Nanobody variants against a bacterial OmpA-like protein

The target is a bacterial outer membrane OmpA-like peptidoglycan-associated protein, possibly just one domain of it. The site spans a helix, the neighboring strands and the loops around them.

Target sequence: MEAAQARTTQPLTRIEVNGHTDTSGPARYNQGLSERRAAAVAAELVRLGVPRHEIVTRGLGQTQPMVPTPDNTREPQNRRVEIVLR

Starting nanobody: QVQLQESGGGLVQAGDSLRLSCAASGRSFSKYLMGWFRQAPGKEREFVAASLRGTAYADSVKGRFTISRNNAKNTVYLQMNSLKPEDTAVYYCVALLPWNEDSPDPDEPITYWGQGTQVTVSS

This is the structural model for those sequences.
């Protein structure tokens, strides 16, 4: 007795939503903030009609700055949400 | 403030092509996800295509529709080939700003919509 289990769960269309912060404030707080930023954009995409399974979110906190800065530095260019379309 | 104006809709026969345009004004849209969504009568709005640093398409249109953008003209296009009656809908141009430098709360994306353009595909 054998069940066929081959399924594809990978959609052909994928939208990645990556949240980022600058280095002002604690890293743990910034991780949470970056996750909330990504989630807000993903929720808007779903509300517009994008299927939820085509969206992947990540919060990257302060770890991938667009502009390198010292710690505890406000930098508007690092406070962003990045959308990658595949 | 971004204002969007679609054009290029119309009545065509199955198998025909159409090119939709969406002109954006107010500011450069290089930071915006530009997209096309459509809604047929009695159906929920569905995603069609998006463009930013790449492109994404709904499965139902992949291989037939192509989104492109001309940043110098602040215009996004949807080339629709091999049209089917199932493609009949109002097509909306959408601009999504995932991060707003002008907002006191950058966690809130901002979305702008066009008025829509009708595409009707007869068999």
């Amino acid at each position: 007795m054998e069940a066929a289990q081959a399924r594809t769960t990978q959609p052909l269309t994928r939208i990645e939503v990556n949240g980022h912060t600058d280095t002002s404030g604690p890293a743990r707080y910034n991780q949470g903030l970056s996750e909330r930023r990504a989630a807000a954009v993903a929720a808007e995409l779903v509300r517009l009609g994008v299927p939820r399974h085509e969206i992947v979110t990540r919060g990257l906190g302060q770890t991938q700055p667009m502009v390198p800065t010292p710690d505890n530095t406000r930098e508007p260019q690092n406070r962003r949400v990045e959308i990658v379309l595949r | 403030q971004v204002q969007l104006q679609e054009s290029g809709g119309g009545l065509v026969q199955a198998g025909d092509s159409l090119r939709l345009s969406c002109a954006a004004s107010g500011r450069s849209f290089s930071k915006y996800l530009m997209g096309w969504f459509r809604q047929a009568p009695g159906k929920e709005r569905e995603f069609v295509a998006a463009s930013l640093r790449g492109t994404a398409y709904a499965d139902s249109v992949k291989g037939r529709f192509t989104i492109s953008r001309n940043n110098a003209k602040n215009t996004v296009y949807l080339q629709m080939n091999s049209l089917k009656p199932e493609d009949t809908a109002v097509y909306y141009c959408v601009a999504l700003l995932p991060w707003n430098e002008d907002s006191p709360d950058p966690d809130e994306p901002i979305t702008y919509w066009g008025q829509g353009t009708q595409v009707t595909v007869s068999s």

Numbering runs sequentially along each chain rather than following an antibody scheme, and all mutations are in the nanobody. Every structure and binding outcome here is predicted from a modeled interface, not measured.

The starting design is the current lead until a variant surpasses it. Its CDR3 lies across the target's helix and strand, CDR2 sits by target Leu85, and framework side chains cover target Leu48 to Val50.

The first variant, p.Gly54Thr/p.Thr55Gly, changes two CDR2 residues that graze target Leu85, with Thr55 also near target Arg86. It is predicted to weaken binding greatly. No reliable pose emerges. Such light contacts explain little, though moving the glycine may disturb the turn.

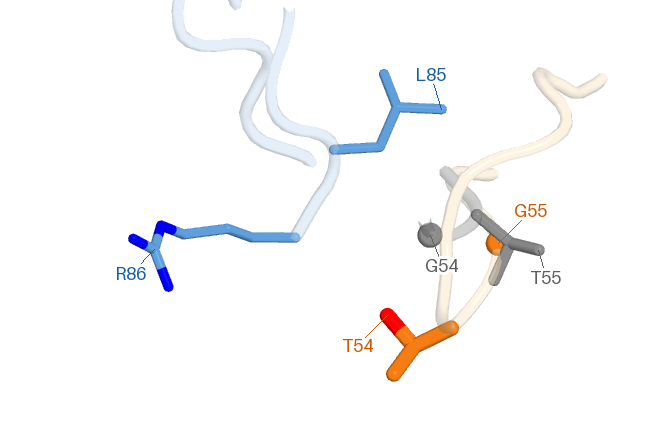
The p.Gly54Thr/p.Thr55Gly variant is overlaid on the lead's pose near target Leu85 and Arg86, with old side chains gray, new ones orange and target residues blue. Here and below, any dashes link polar atoms that lie close in one sampled model; the description keeps to bonds found in a majority of the models.

In p.Leu33Gln/p.Leu96Val/p.Asp107Ser, CDR1 Leu33 starts against target Ile83, CDR3 Leu96 against target Glu44 and Leu45, and Asp107 in a salt bridge with target Arg37. Modeled affinity would seem to end up far lower. The complex cannot be placed confidently, perhaps because a polar group and a shorter side chain both undermine hydrophobic packing.

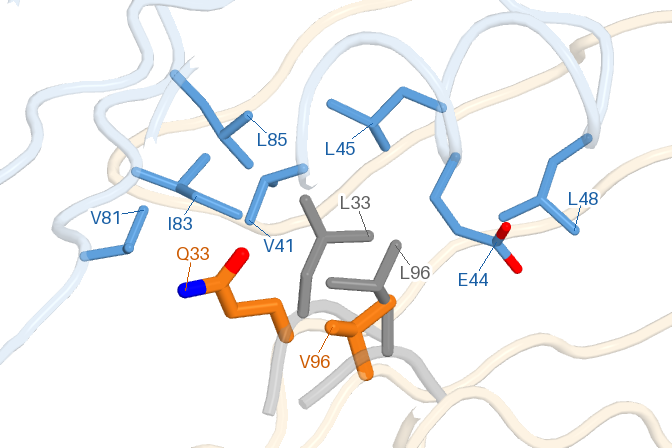
The p.Leu33Gln and p.Leu96Val mutations are overlaid on the lead's pose by target Glu44, Leu45 and Ile83.

With p.Pro98Asn/p.Asp107Gly, the residues replaced are a CDR3 proline resting on target Val41, Val81 and Ile83, and the partner of target Arg37. Predicted affinity stands far below that of the current lead. Asn98 hydrogen-bonds to the backbone of target Val81, Gly107 only brushes target Ala40, and binder Trp99 leaves target Arg80. One hydrogen bond probably cannot repay the lost packing and charge pair.

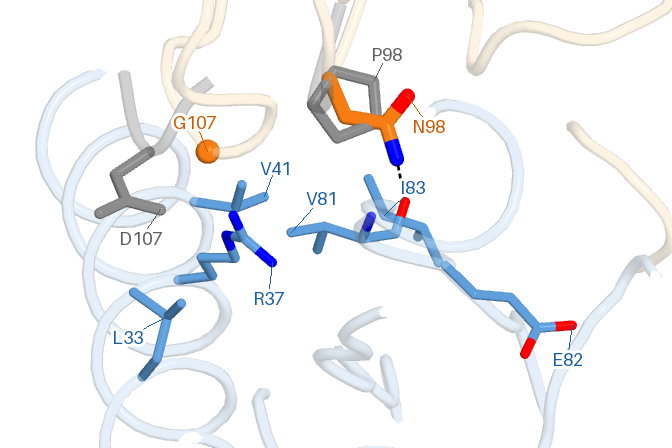
The p.Pro98Asn/p.Asp107Gly mutations appear with target Arg37, Val41, Val81 and Ile83.

Next, p.Ser51Arg/p.Pro98Leu alters a CDR2 serine at the edge of target Leu85 and the same proline. For this binder, the pair is expected to hinder binding severely. The pose is uncertain, and a long, charged arginine may not fit where serine does.

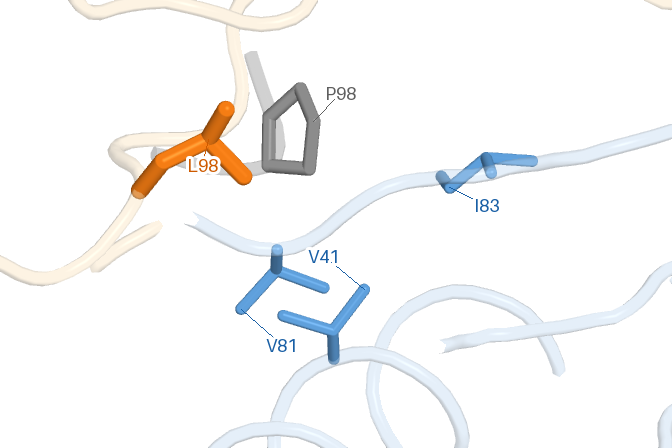
The p.Pro98Leu mutation is shown against target Val41, Val81 and Ile83.

The variant p.Tyr57Ser/p.Pro98Arg/p.Asp107Val takes in CDR2 Tyr57, which has a backbone hydrogen bond with target Thr13, along with Pro98 on the hydrophobic patch and Asp107 at target Arg37. Against the current lead, it is predicted to bind far more weakly. No dependable pose forms, plausibly because a charge on that patch is costly.

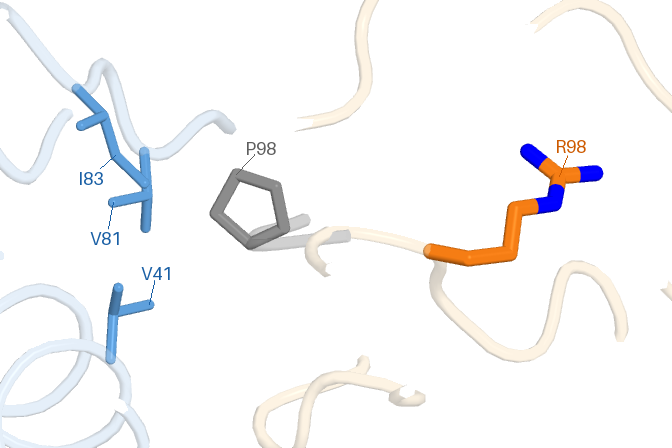
The p.Pro98Arg mutation is overlaid on the lead's pose at target Val41, Val81 and Ile83.

In p.Leu96Phe/p.Thr111Ile, both CDR3 residues meet the target helix: Leu96 at Glu44 and Leu45, and Thr111 through a hydrogen bond to Glu44 and packing on Leu48. The change leaves a weaker predicted binder. Phe96 also reaches target Val41, Leu48 and Ile83, but Ile111 cannot make the hydrogen bond, and binder Pro109 loses target Ala40 and Val41. The extra bulk may push the loop aside.

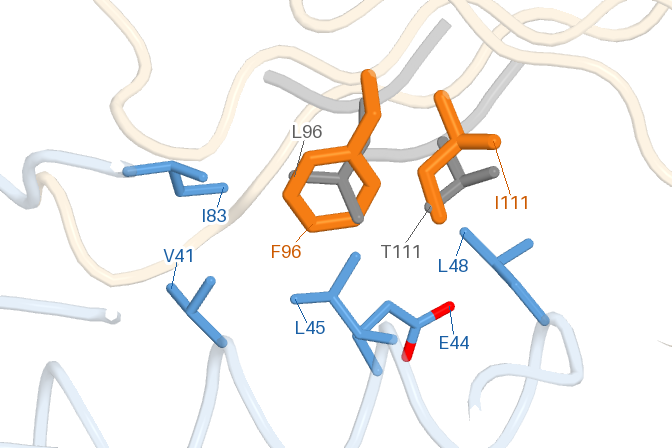
The p.Leu96Phe/p.Thr111Ile mutations sit beside target Val41, Glu44, Leu45, Leu48 and Ile83.

The p.Leu52Met/p.Leu96Ala/p.Pro109Gly variant replaces CDR2 Leu52, on target Ile83, and two CDR3 residues that together cover target Ala40, Val41, Glu44 and Leu45. It sharply weakens predicted binding. There is no trustworthy pose; alanine and glycine probably leave the helix uncovered and the loop looser.

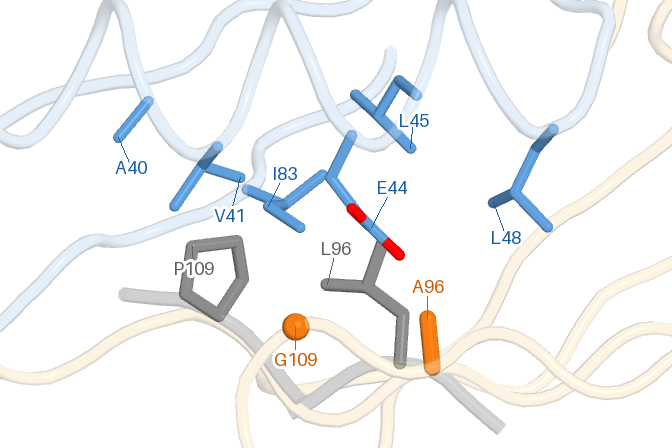
The p.Leu96Ala and p.Pro109Gly mutations are drawn with target Ala40, Val41, Glu44 and Leu45.

For p.Leu33Val/p.Tyr57Ser, the original contacts are packing on target Ile83 and the backbone hydrogen bond with target Thr13. It would seem that computed affinity is left much lower. The model finds no settled pose. Valine may fall short of the strand, although Ser57 could equally be responsible.

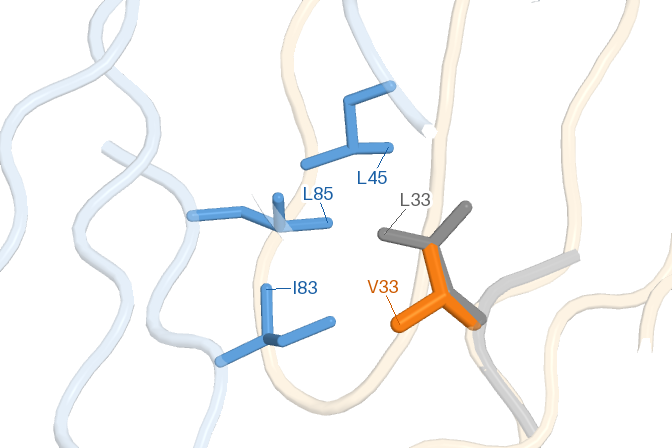
The p.Leu33Val mutation is overlaid on the lead's pose near target Leu45, Ile83 and Leu85.

In p.Gly54Tyr/p.Leu96Phe/p.Pro98Glu, the glycine skims target Leu85, while the leucine and proline cover the target's helix and adjoining strand. Expected affinity falls far below the current lead's. The pose is unresolved. Glutamate likely suits the nonpolar patch poorly, and tyrosine may strain the CDR2 turn.

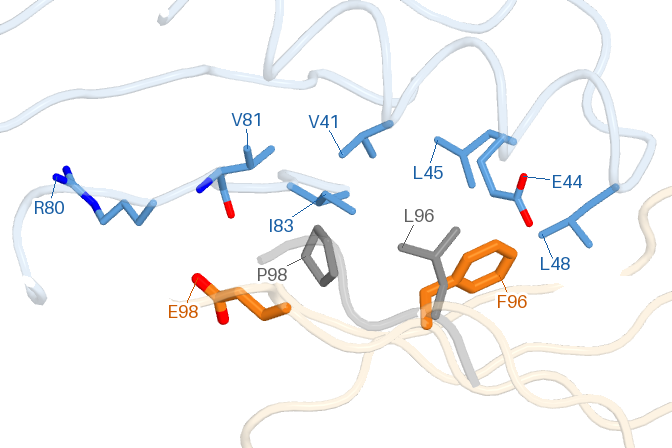
The p.Leu96Phe and p.Pro98Glu mutations are overlaid on the lead's pose by target Val41, Leu45, Val81 and Ile83.

Then p.Leu52Trp/p.Thr55Leu/p.Trp99Asp changes Leu52 on target Ile83, Thr55 near target Leu85 and Arg86, and CDR3 Trp99, which lies on target Arg79 and Arg80 and hydrogen-bonds to the former's backbone. The combination is predicted to hinder binding badly. No convincing pose results, despite the arginines near Asp99. Crowding in CDR2 or lost CDR3 packing could be the cause.

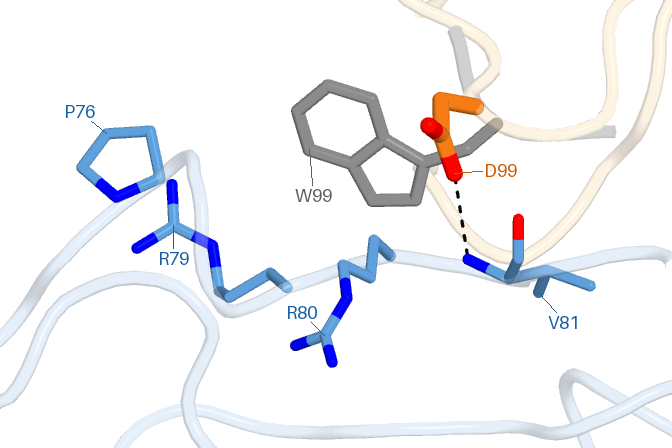
The p.Trp99Asp mutation is shown near target Pro76, Arg79, Arg80 and Val81.

The p.Arg53Asn/p.Pro98Leu/p.Trp99Phe variant covers CDR2 Arg53, which has no steady target contact, Pro98 on the hydrophobic patch and Trp99 at target Arg79 and Arg80. Set against the current lead, it binds more weakly in the model. Asn53 stays clear and Leu98 keeps the proline's partners. Phe99 touches target Arg37 and Arg79 but lacks the indole's hydrogen bond, a possible cost alongside lost proline rigidity.

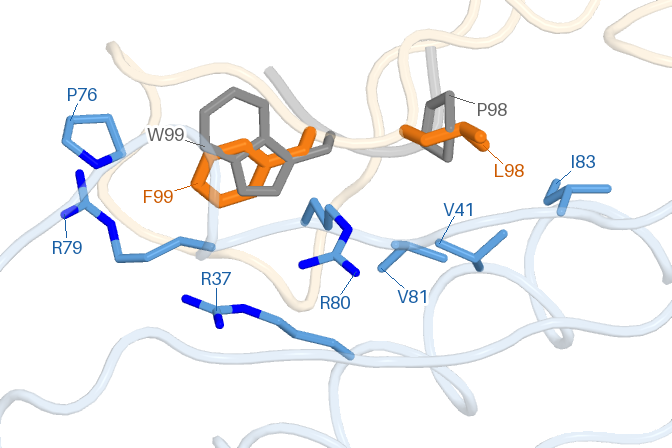
The p.Pro98Leu and p.Trp99Phe mutations appear with target Arg37, Val41, Arg79, Val81 and Ile83.

With p.Ala50Val/p.Asp107Phe, the starting points are a CDR2 alanine just reaching target Leu85 and the salt bridge to target Arg37. The result is a stronger predicted binder, which becomes the current lead. Val50 now packs against target Leu85. Phe107 only grazes target Ala40, but binder Asp105 takes over the salt bridge, so the design probably gains packing without sacrificing a charge pair.

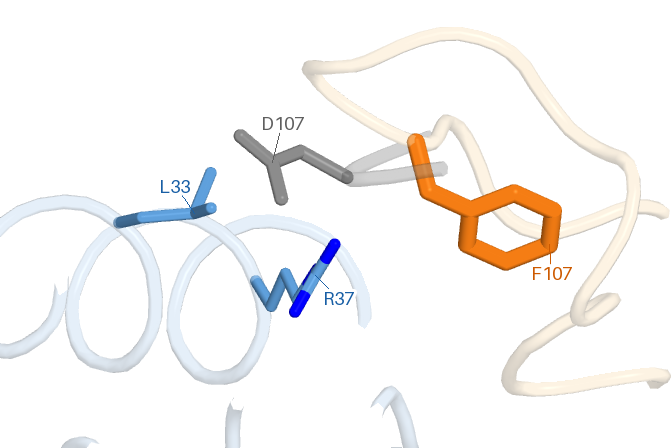
The p.Asp107Phe mutation is shown with target Leu33 and Arg37.

In this lead, p.Arg53His/p.Gly54Thr/p.Ala56Gly alters Arg53, now paired with target Glu82, Gly54 at the fringe of target Leu85, and Ala56 resting on that leucine. It greatly weakens modeled binding. His53 and Gly56 hold no steady contact, and Thr54 remains marginal. Binder Val50 loses target Leu85, and framework Phe37 and Phe47 lose target Gly49, suggesting that the disturbance spreads beyond CDR2.

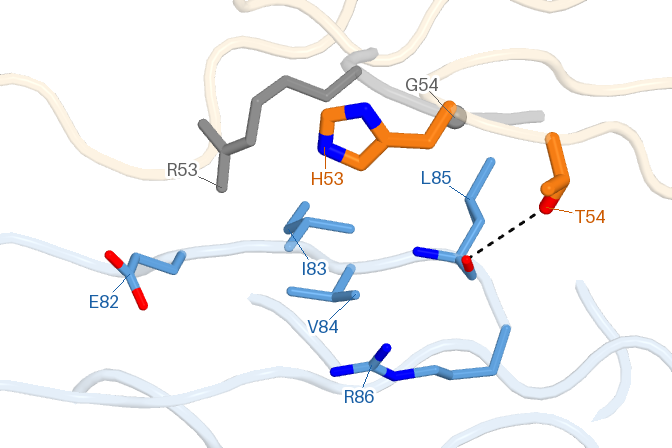
The p.Arg53His and p.Gly54Thr mutations lie near target Glu82, Leu85 and Arg86.

Next comes p.Leu52Asn/p.Tyr57Leu, where Leu52 now only brushes target Ile83 and Leu85, and Tyr57 has its backbone hydrogen bond with target Thr13. Predicted affinity would seem to be higher, and this variant becomes the current lead. Asn52 hydrogen-bonds to the backbone of target Ile83 and packs on target Leu85, which binder Leu33 also reaches. Leu57 hardly touches target Thr13, and binder Arg53 loses its salt bridge. An amide matched to the strand's backbone may outweigh those losses.

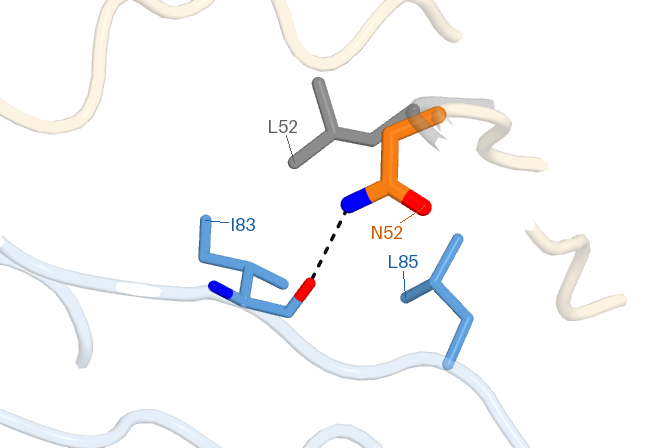
The p.Leu52Asn mutation is drawn beside target Ile83 and Leu85.

The p.Ala56Tyr/p.Trp99Pro/p.Phe107Asp variant replaces Ala56 on target Leu85, Trp99, now on target Arg80 and Val81, and Phe107, which has no steady contact. Computed affinity stands above the current lead's, so all three mutations carry forward. Tyr56 spreads over target Thr13, Arg14, Ile15 and Leu85 and hydrogen-bonds to target Glu54. Pro99 packs on target Val41 and Val81, with a backbone-to-backbone hydrogen bond to the latter. Asp107 regains target Arg37, joined by the backbone of binder Pro106, and binder Glu101 reaches target Gln77. Broader CDR2 coverage and a stiffer CDR3 may both contribute.

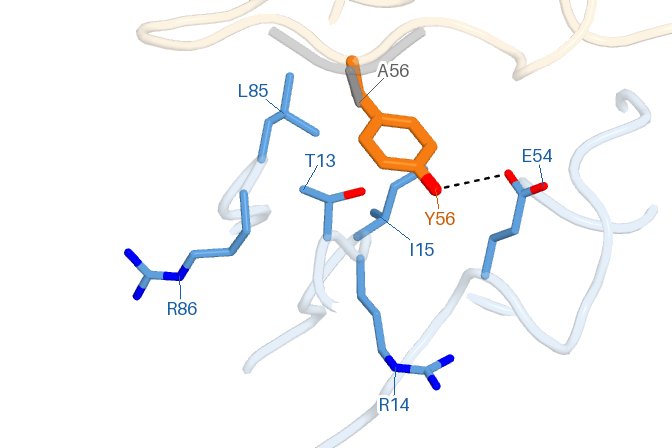
The p.Ala56Tyr mutation is shown with target Thr13, Arg14, Ile15, Glu54 and Leu85.

In p.Val50Ala/p.Tyr56Ala/p.Pro99Trp, the residues exchanged are Val50 on target Leu85, Tyr56 with its broad footprint, and Pro99 at target Val41 and Val81. For this binder, the set is predicted to hinder binding. Both alanines touch only target Leu85. Trp99 returns to target Arg79 and Arg80 and touches target Arg37, while binder Glu101 and Pro106 lose their contacts. Asp107 is retained, so the three replaced residues appear valuable as a group.

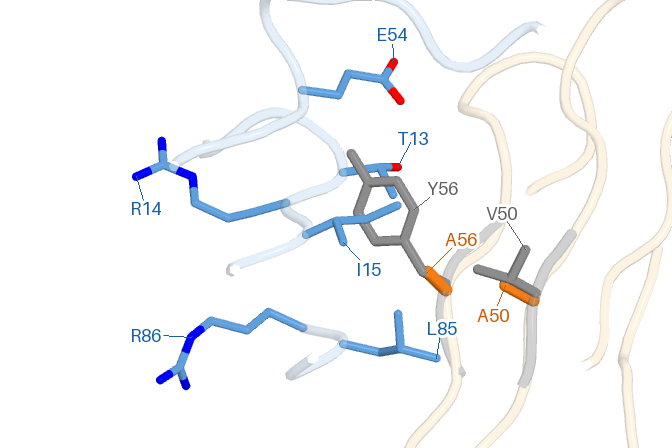
The p.Val50Ala and p.Tyr56Ala mutations appear near target Thr13, Ile15, Glu54 and Leu85.

The p.Ser51Tyr/p.Glu101Ser variant changes Ser51, at the margin of target Leu85, and CDR3 Glu101, on target Pro76 and Gln77. Compared with the current lead, it is expected to bind far more weakly. Both new residues keep the old contacts, and only binder Leu33's packing on target Leu85 disappears. The contacts do not explain so large a drop.

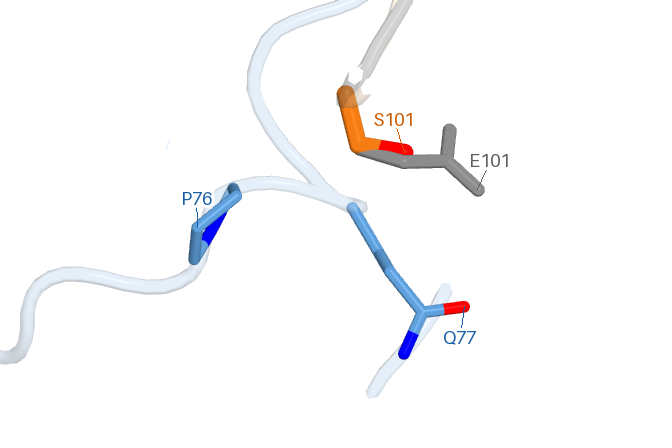
The p.Glu101Ser mutation is shown beside target Pro76 and Gln77.

The best design overall is p.Ala50Val/p.Leu52Asn/p.Ala56Tyr/p.Tyr57Leu/p.Trp99Pro, with Asp107 restored. It has a confidently modeled interface and is predicted to bind far better than the start.

Final nanobody: QVQLQESGGGLVQAGDSLRLSCAASGRSFSKYLMGWFRQAPGKEREFVAVSNRGTYLADSVKGRFTISRNNAKNTVYLQMNSLKPEDTAVYYCVALLPPNEDSPDPDEPITYWGQGTQVTVSS

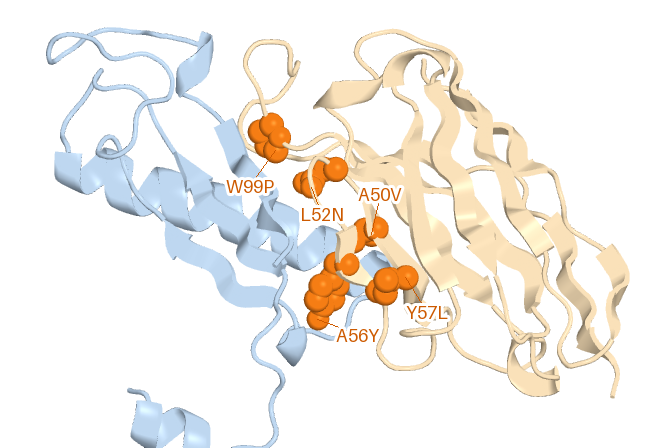
The final complex shows the target in pale blue and the binder in pale orange, with side chains that differ from the start as orange spheres.

The predictions favor nonpolar cover for target Val41, Leu45, Val81 and Ile83, supplied by binder Leu33, Leu96 and prolines at 98, 99 and 109, with framework Phe37, Arg45, Phe47 and Trp113 covering target Leu48 to Val50. Around target Leu85, they favor valine at binder position 50, a backbone-bonding asparagine at 52 and a tyrosine at 56 that reaches target Glu54. Target Arg37 appears to want a nearby aspartate, and target Glu44 a hydrogen-bond donor such as binder Thr111. The modeled results argue against polar or charged residues at binder position 98, shrinking Leu33 or Leu96, enlarging Ser51 and replacing Gly54. Every variant combines mutations, so these preferences for individual positions remain inferences.